Scientist: An arginine on one of the target's helices meets both chains of our antibody Fv. The target is an HTH hxlR-type domain-containing protein.

Target sequence: MKEVGKSARGSSTGKPIMVLFDVLGERWSLRILWELSQTRLNFRGLQEKCGNISPTVLNKRLKQFRALNFIDHNSEGYGYTEFGKQLSCHLLALESWANQWAKNQAEGQND

Starting design: VH: QITLKESGPTLVKPTQTLTLTCTVSGFSLTLASVHWIRQPPGKALEWLGVIYPAGQTSYNAAFMSRLTITKDNSKNQVVLTMNNMDPVDTATYYCARTKLGSLEFDYWGQGTLVTVSS VL: DIQMTQSPSSLSASVGDRVTITCKASQDILDELAWYQQKPGKAPKLLIYDATKRYTGVPDRFSGSGYGTDFTFTISSLQPEDIATYFCQQIDRQPYTFGQGTKLEIK

Backbone model:
């Protein structure tokens, strides 16, 4: 599993977007971040929302996101930092795009 | 080869502003976070705050109103500024790093003692 | 804030002894605990992270165990060079907090 701060898979230059893609491309990463865009969740709540994610994988992903300052951990559980809310806004926008994409397929179909 | 070194004044008068510089070598500030930690004489270490690779900061709420951490990636420098120093702020000040994607403090500076007195 | 209670505050042992230091968190921190060694006049040195994992280059005689709130650091066979103060640190949530330290001396 790739560590943040190493050369990104998609770029020898280490461009920030390629580092982000490596982080987000890890299994469960986008799912966890999307669930946290809805509300703060404690560890058990994230396990429940993510279904069969192992505690080891969940803990590893949460450590990565915390180390990047995307999320923090307080008495109400894990959630986005002020910095990470910018990323959360992009995920919510992507959700909106996905909903419109699905709607277009259902309504317009292939002519 | 990875090093961090704290530098700045060793004596500060009450109410003055402390400025400490952490100079790093052997890694890029775009690939690691830098934390400031202090240890008052005979007491436990206290985490002050962090600056992340992208330049965002997070501070211990106990110090937040008078603490600023900045950096210059090209100069390999992280700067701690702490306003309104008081004798209780006498401590050894450390900088320490965490690499991207990790939370453990794997390299520390040797520390610099800052004394706050008249 | 999470309070870290470390014990004992000091201990004295002989070369070859098994040494055990404990650290208790005021709240569940999962495995988010590190152990450091600090020799007089020197910077802290990371020994154990994620409660049980030895950092690169750390001798096998150093180990950690625990999960949740109760953690143990062990030196299996004390060596003369292990004279130091040892600290735990929780890294589960900010502000990160440290134990008060255990000063280890050789008899």
């Amino acid at each position: 599993m790739k560590e943040v701060g190493k050369s990104a898979r998609g770029s020898s230059t280490g461009k920030p977007i390629m580092v982000l893609f490596d982080v987000l491309g890890e299994r469960w990463s986008l799912r966890i971040l999307w669930e946290l865009s809805q509300t703060r969740l404690n560890f058990r709540g994230l396990q429940e929302k993510c279904g069969n994610i192992s505690p080891t994988v969940l803990n590893k992903r949460l450590k990565q996101f915390r180390a990047l300052n995307f999320i923090d951990h307080n008495s109400e559980g894990y959630g986005y930092t002020e910095f990470g809310k910018q990323l959360s806004c992009h995920l919510l926008a992507l959700e909106s795009w996905a909903n419109q994409w699905a709607k277009n397929q259902a309504e317009g179909q292939n002519d | 080869q990875i090093t961090l070194k704290e530098s700045g004044p060793t004596l500060v008068k009450p109410t003055q502003t402390l400025t400490l510089t952490c100079t790093v070598s052997g890694f890029s500030l775009t690939l690691a976070s830098v934390h400031w930690i202090r240890q008052p004489p005979g007491k436990a270490l206290e985490w002050l705050g962090v600056i992340y690779p992208a330049g965002q900061t997070s501070y211990n709420a106990a110090f937040m109103s008078r603490l600023t951490i900045t950096k210059d990636n090209s100069k390999n420098q992280v700067v701690l500024t702490m306003n309104n120093m008081d004798p209780v702020d006498t401590a050894t000040y450390y900088c320490a790093r965490t690499k991207l994607g990790s939370l453990e403090f794997d390299y520390w500076g040797q520390g610099t003692l800052v004394t706050v007195s008249s | 804030d999470i309070q870290m209670t470390q014990s004992p505050s000091s201990l004295s042992a002989s070369v070859g002894d098994r040494v055990t230091i404990t650290c208790k968190a005021s709240q569940d921190i999962l495995d988010e605990l590190a152990w450091y060694q600090q020799k007089p006049g020197k910077a802290p040195k990371l020994l154990i992270y994620d409660a049980t994992k030895r950092y690169t280059g750390v001798p096998d005689r150093f180990s950690g165990s625990g999960y949740g709130t109760d953690f143990t650091f062990t030196i299996s066979s004390l060596q003369p060079e292990d004279i130091a103060t040892y600290f735990c640190q929780q890294i589960d949530r900010q502000p990160y907090t440290f134990g008060q330290g255990t000063k280890l001396e050789i008899k």

Colleague: That is target Arg66, numbering sequentially along each chain rather than by an antibody scheme. It touches heavy Leu103, forms a salt bridge with light Glu32, and makes backbone hydrogen bonds with light Ile91 and Asp92. All structures and outcomes here are model predictions, untested by experiment.

Scientist: Suppose light D92W is present. Does the Fv become a poorer binder?

Colleague: Yes, a poorer one, by prediction. Tryptophan keeps the backbone bond to target Arg66, but trades the hydrogen bond to target His73 for packing against both residues. Salt bridges from heavy Lys99 to target Glu3 and light Asp31 to target Lys63 also disappear. Bulk seems a poor substitute for these polar contacts.

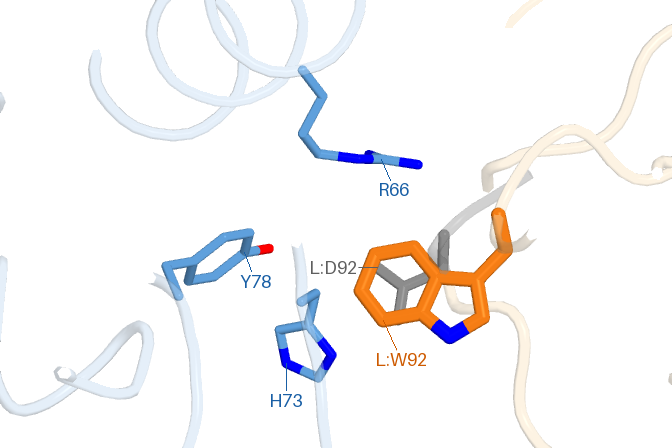
Light D92W, with the old side chain gray, the new one orange, and target Arg66, His73 and Tyr78 blue. Dashes in these pictures mark polar contacts in a single prediction; the text counts only contacts that most of the models share.

Scientist: Would you expect heavy Q56E to help engage the target?

Colleague: No, predicted engagement seems unaffected. Glutamate, similar in shape to glutamine, still rests against target Phe83, although heavy Lys99 loses its salt bridge. We keep the starting design.

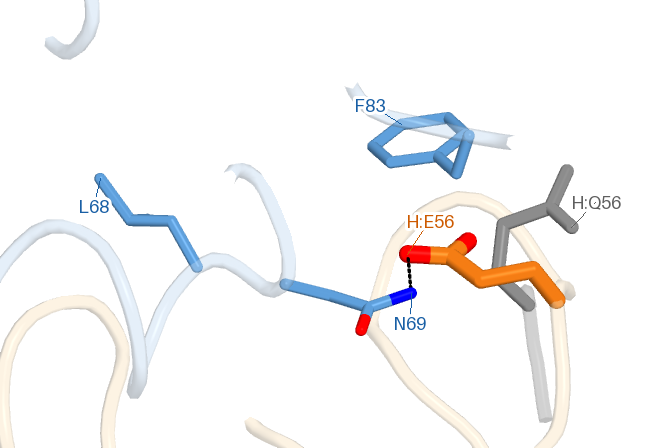
Heavy Q56E with target Leu68, Asn69 and Phe83.

Scientist: What happens to binding with heavy Q56L?

Colleague: It is predicted to weaken. Leucine makes no lasting contact with target Phe83. Glutamine and glutamate both do, so their longer reach may matter more than hydrophobicity.

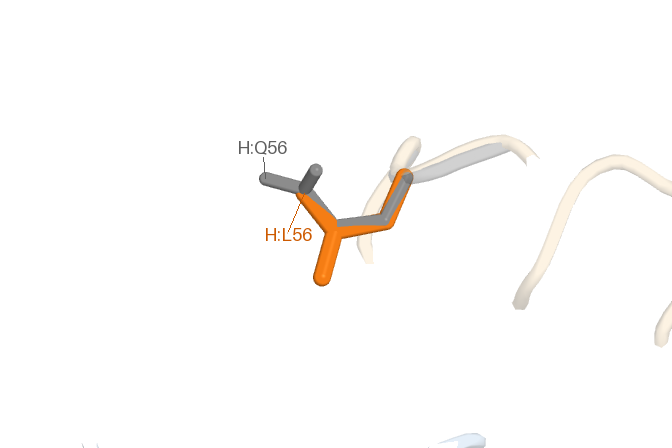
Heavy Q56L, with the old binder laid onto the new pose.

Scientist: Suppose we have light I91Y. Is that a poorer binder?

Colleague: No, a better one in the model, and it becomes the best design so far. The backbone bond to target Arg66 persists, neighbouring light Asp92 gains one to target His73, and heavy Lys99 loses its salt bridge. The ring adds no direct contact, so it may help by positioning light CDR3.

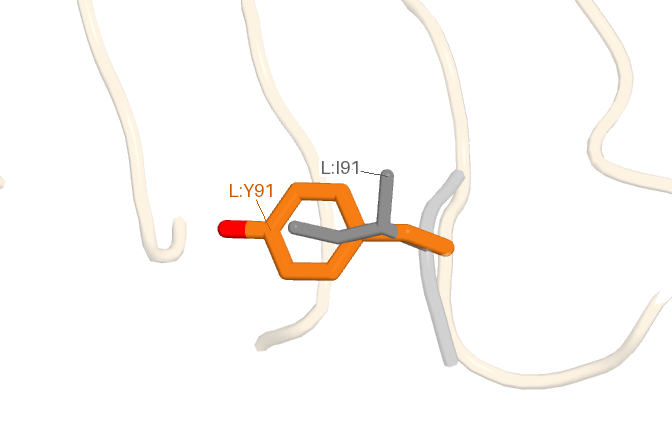
The light I91Y mutation in close-up.

Scientist: On that background, should heavy L103I help?

Colleague: No, it is expected to hinder engagement. Leucine lies against target Lys63, Arg66 and Ala67. Isoleucine loses the alanine contact, and heavy Ala54 no longer meets target Phe83. Branching nearer the backbone may fit this helix less well.

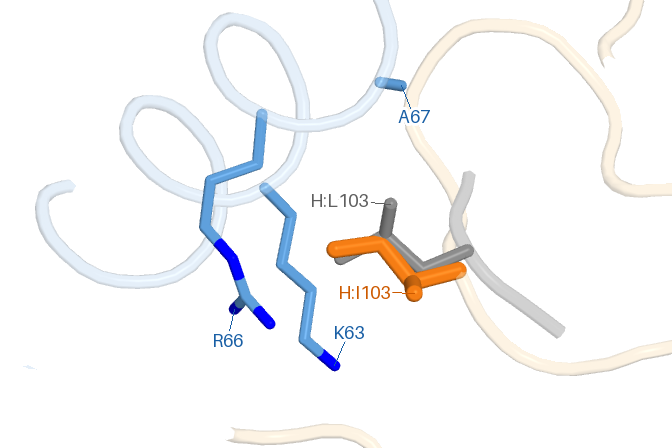
Heavy L103I with target Lys63, Arg66 and Ala67.

Scientist: What happens if we go with heavy Y52N?

Colleague: Predicted binding gets much weaker. Tyrosine leans on target Asn69, which the shorter asparagine only grazes. The contact of heavy Ala54 with target Phe83 goes too, as does a salt bridge from light Glu32 to target Lys63. The ring may help seat the wider interface.

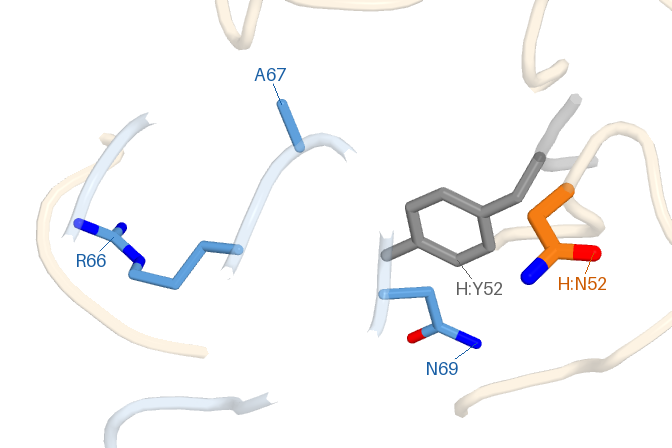
Heavy Y52N with target Arg66, Ala67 and Asn69.

Scientist: Suppose heavy P53I/G101S and light R93D come together. Does binding suffer?

Colleague: No, it is modelled as about as good as before. Heavy Ile53 gains contact with target Leu68, while heavy Ser101, like glycine, only skims the helix. Light Asp93 keeps target Asn74 but loses target His73, and light Leu30 leaves target Phe43. Gains and losses may cancel, and none of these mutations is kept.

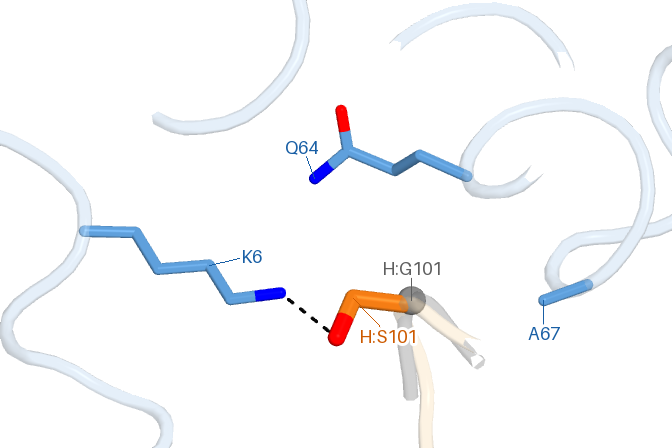
Heavy G101S with target Lys6, Gln64 and Ala67.

Scientist: Would you expect heavy L103N to help?

Colleague: No, computed engagement seems unaffected, so leucine stays. Asparagine gives up some packing but hydrogen-bonds to the backbone of target Lys63, while light Asp92 loses its backbone bond to target His73. Unlike isoleucine, asparagine retains target Ala67, which may partly explain why it is tolerated.

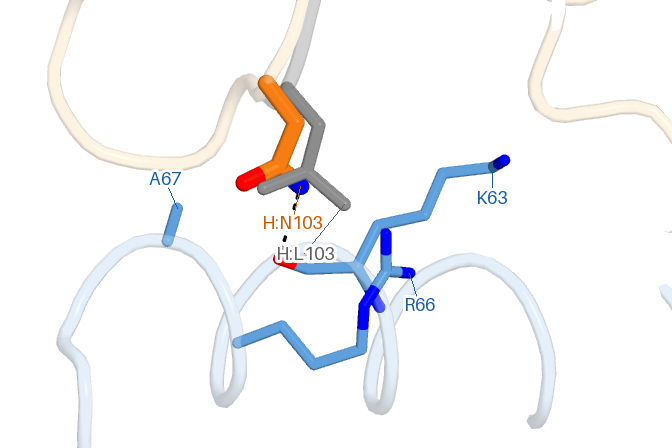
Heavy L103N with target Lys63, Arg66 and Ala67.

Scientist: What does heavy G101L do to binding?

Colleague: It improves in the prediction, making this the best design so far. Glycine hardly reaches the target, whereas leucine settles against target Gln64 and Leu68. Covering that helical surface plausibly outweighs the loss of the salt bridge between light Glu32 and target Lys63.

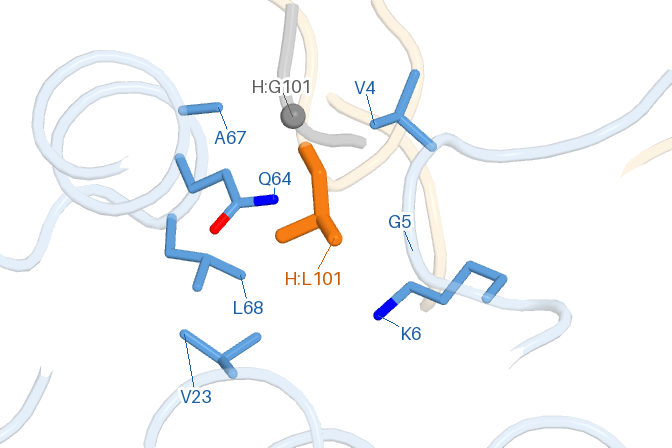
Heavy G101L with target residues including Val23, Gln64, Ala67 and Leu68.

Scientist: Suppose we add light R93I. Is the binder poorer?

Colleague: No, it is predicted to be about as good, so arginine stays for now. Either side chain lies against target His73 and Asn74, suggesting that this contact needs no positive charge.

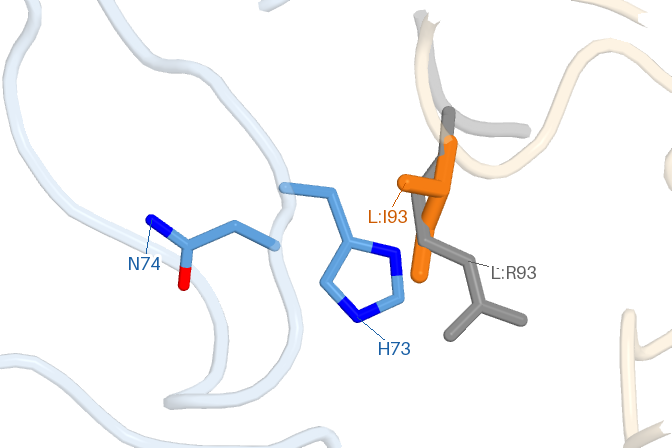
Light R93I with target His73 and Asn74.

Scientist: Would heavy L101Y with light E32N/R93I help engagement?

Colleague: Yes, the model says it should, and all three carry forward. Heavy Tyr101 keeps target Leu68 and exchanges target Gln64 for Lys2 and Val23, its larger ring perhaps spanning more surface. Light Asn32 hydrogen-bonds to target Arg66, replacing glutamate's salt bridge there and its packing against target Lys63. Light Ile93 retains arginine's contacts. That mutation is neutral alone, so the gain probably involves the others, but their shares cannot be separated.

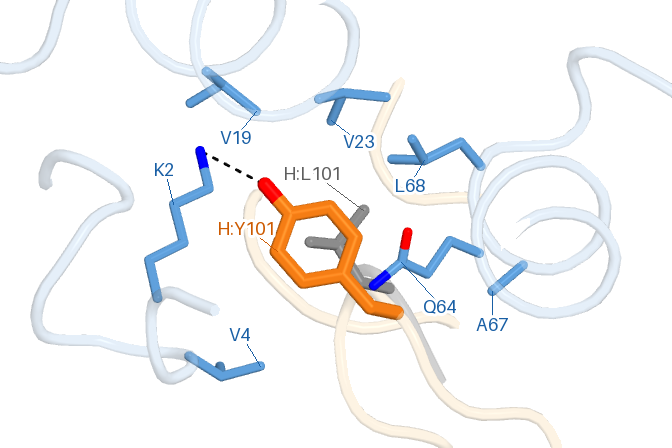
Heavy L101Y with target residues including Lys2, Val23, Gln64 and Leu68.

Scientist: What happens if we then go with heavy S33W?

Colleague: Computed binding gets far weaker. Serine just brushes target Ala67, while tryptophan presses against it. Light Asn32 gains a hydrogen bond to target Lys63, but heavy Leu100 loses target Leu68. The bulky ring may displace the neighbouring heavy CDR3.

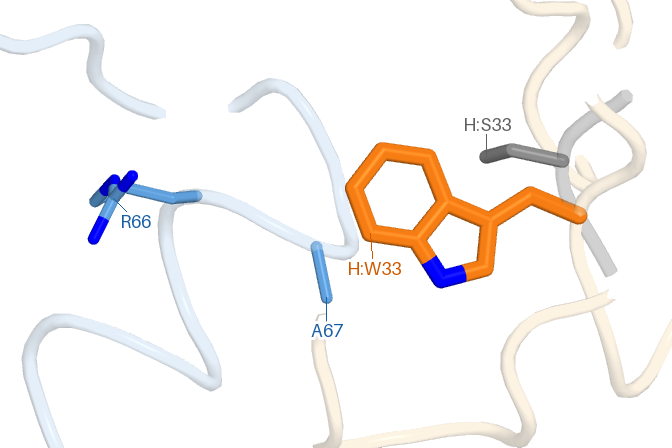
Heavy S33W with target Arg66 and Ala67.

Scientist: Suppose heavy Y52L is present instead. A poorer binder?

Colleague: Yes, poorer than the best design so far, by prediction. Leucine still meets target Asn69, and heavy Leu100 and Tyr101 gain target Val19. However, heavy Ala54 loses target Phe83, and light Asp92 loses its backbone bond to target His73. As with asparagine, removing the ring seems to disturb contacts elsewhere.

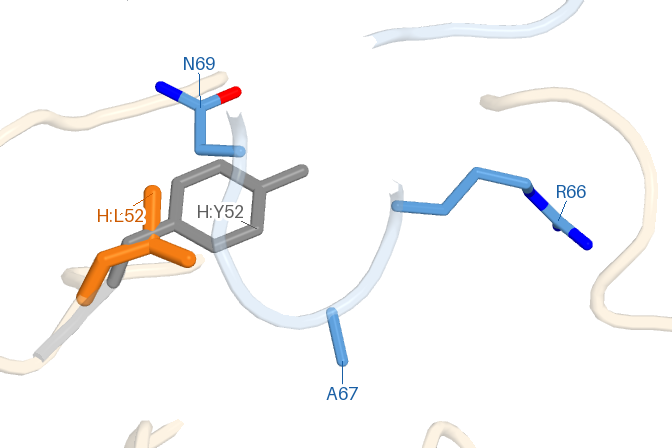
Heavy Y52L with target Arg66, Ala67 and Asn69.

Scientist: Would you expect light Y96W to help?

Colleague: No, modelled engagement seems unaffected. Both rings only graze target Arg66, so the larger one adds little, and tyrosine stays.

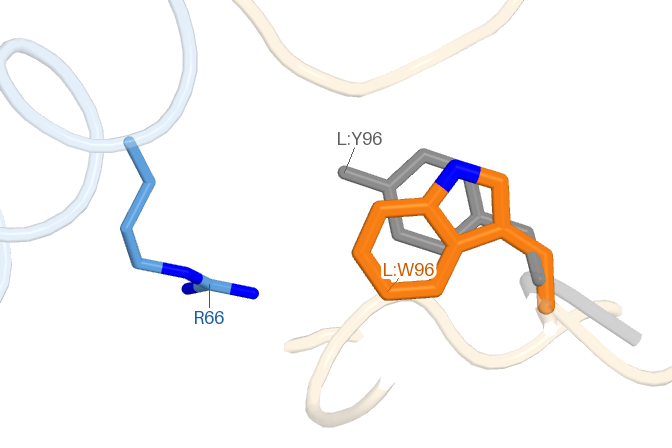
Light Y96W with target Arg66.

Scientist: What happens to binding with heavy L31W?

Colleague: Nothing really; the prediction is roughly unchanged, and leucine stays. A glancing touch on target Val4 gives way to packing against target Val19. The contacts don't explain why that brings no benefit.

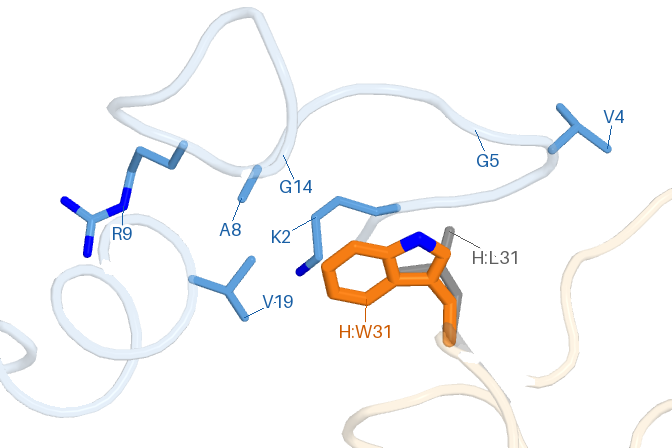
Heavy L31W with target residues including Val4, Gly5 and Val19.

Scientist: Suppose we have heavy L100I. Is binding poorer?

Colleague: No, it is expected to be about as good. Both isomers give target Leu68 a hydrophobic partner, so branching appears unimportant here. Leucine is retained.

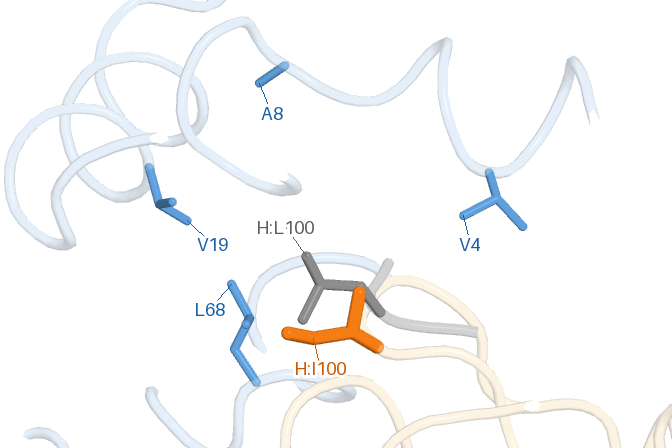
Heavy L100I with target Val4, Ala8, Val19 and Leu68.

Scientist: Should light Y96D help engage the target?

Colleague: No, predicted engagement seems unaffected, and the mutation is not kept. Tyrosine's faint contact with target Arg66 disappears, and aspartate forms no lasting salt bridge despite its complementary charge.

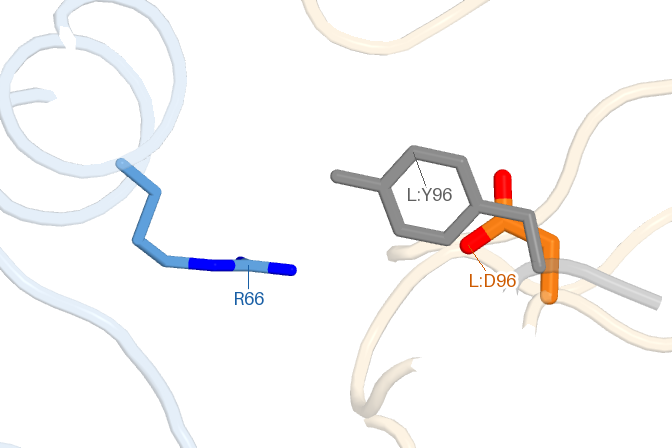
Light Y96D with target Arg66.

Scientist: Which design is best overall?

Colleague: The one carrying heavy G101Y and light E32N/I91Y/R93I, which is predicted to bind far better than the start.

Its sequence: VH: QITLKESGPTLVKPTQTLTLTCTVSGFSLTLASVHWIRQPPGKALEWLGVIYPAGQTSYNAAFMSRLTITKDNSKNQVVLTMNNMDPVDTATYYCARTKLYSLEFDYWGQGTLVTVSS VL: DIQMTQSPSSLSASVGDRVTITCKASQDILDNLAWYQQKPGKAPKLLIYDATKRYTGVPDRFSGSGYGTDFTFTISSLQPEDIATYFCQQYDIQPYTFGQGTKLEIK

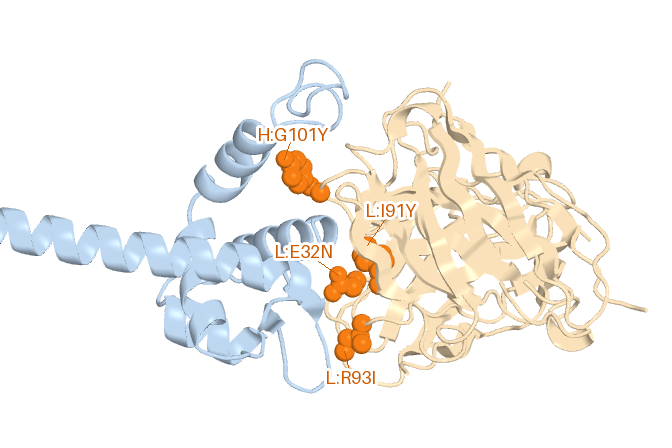
The whole final complex, with the target pale blue, the binder pale orange, and side chains that differ from the start as orange spheres.

Scientist: So what does this target want from a binder?

Colleague: On the heavy chain, the predictions favor nonpolar cover for target Leu68, from leucine or isoleucine at 100 and a large side chain such as leucine or tyrosine at 101. They favor heavy Tyr52 against target Asn69, with heavy Ala54 and glutamine or glutamate at heavy 56 against target Phe83. Heavy 103 accepts leucine or asparagine, both of which reach target Ala67.

On the light chain, they favor Tyr91 and mostly polar partners for the basic helix and nearby strand. In the best design, light Asp31 and Asp50 pair with target Lys63, light Asn32 and the backbone bonds at light 91 and 92 hold target Arg66, and light Asp92 bonds to target His73. Heavy 31 and light 93 and 96 look tolerant.

The predictions disfavor tryptophan at heavy 33 or light 92, leucine at heavy 56, isoleucine at heavy 103, and trading the ring of heavy Tyr52 for a smaller side chain.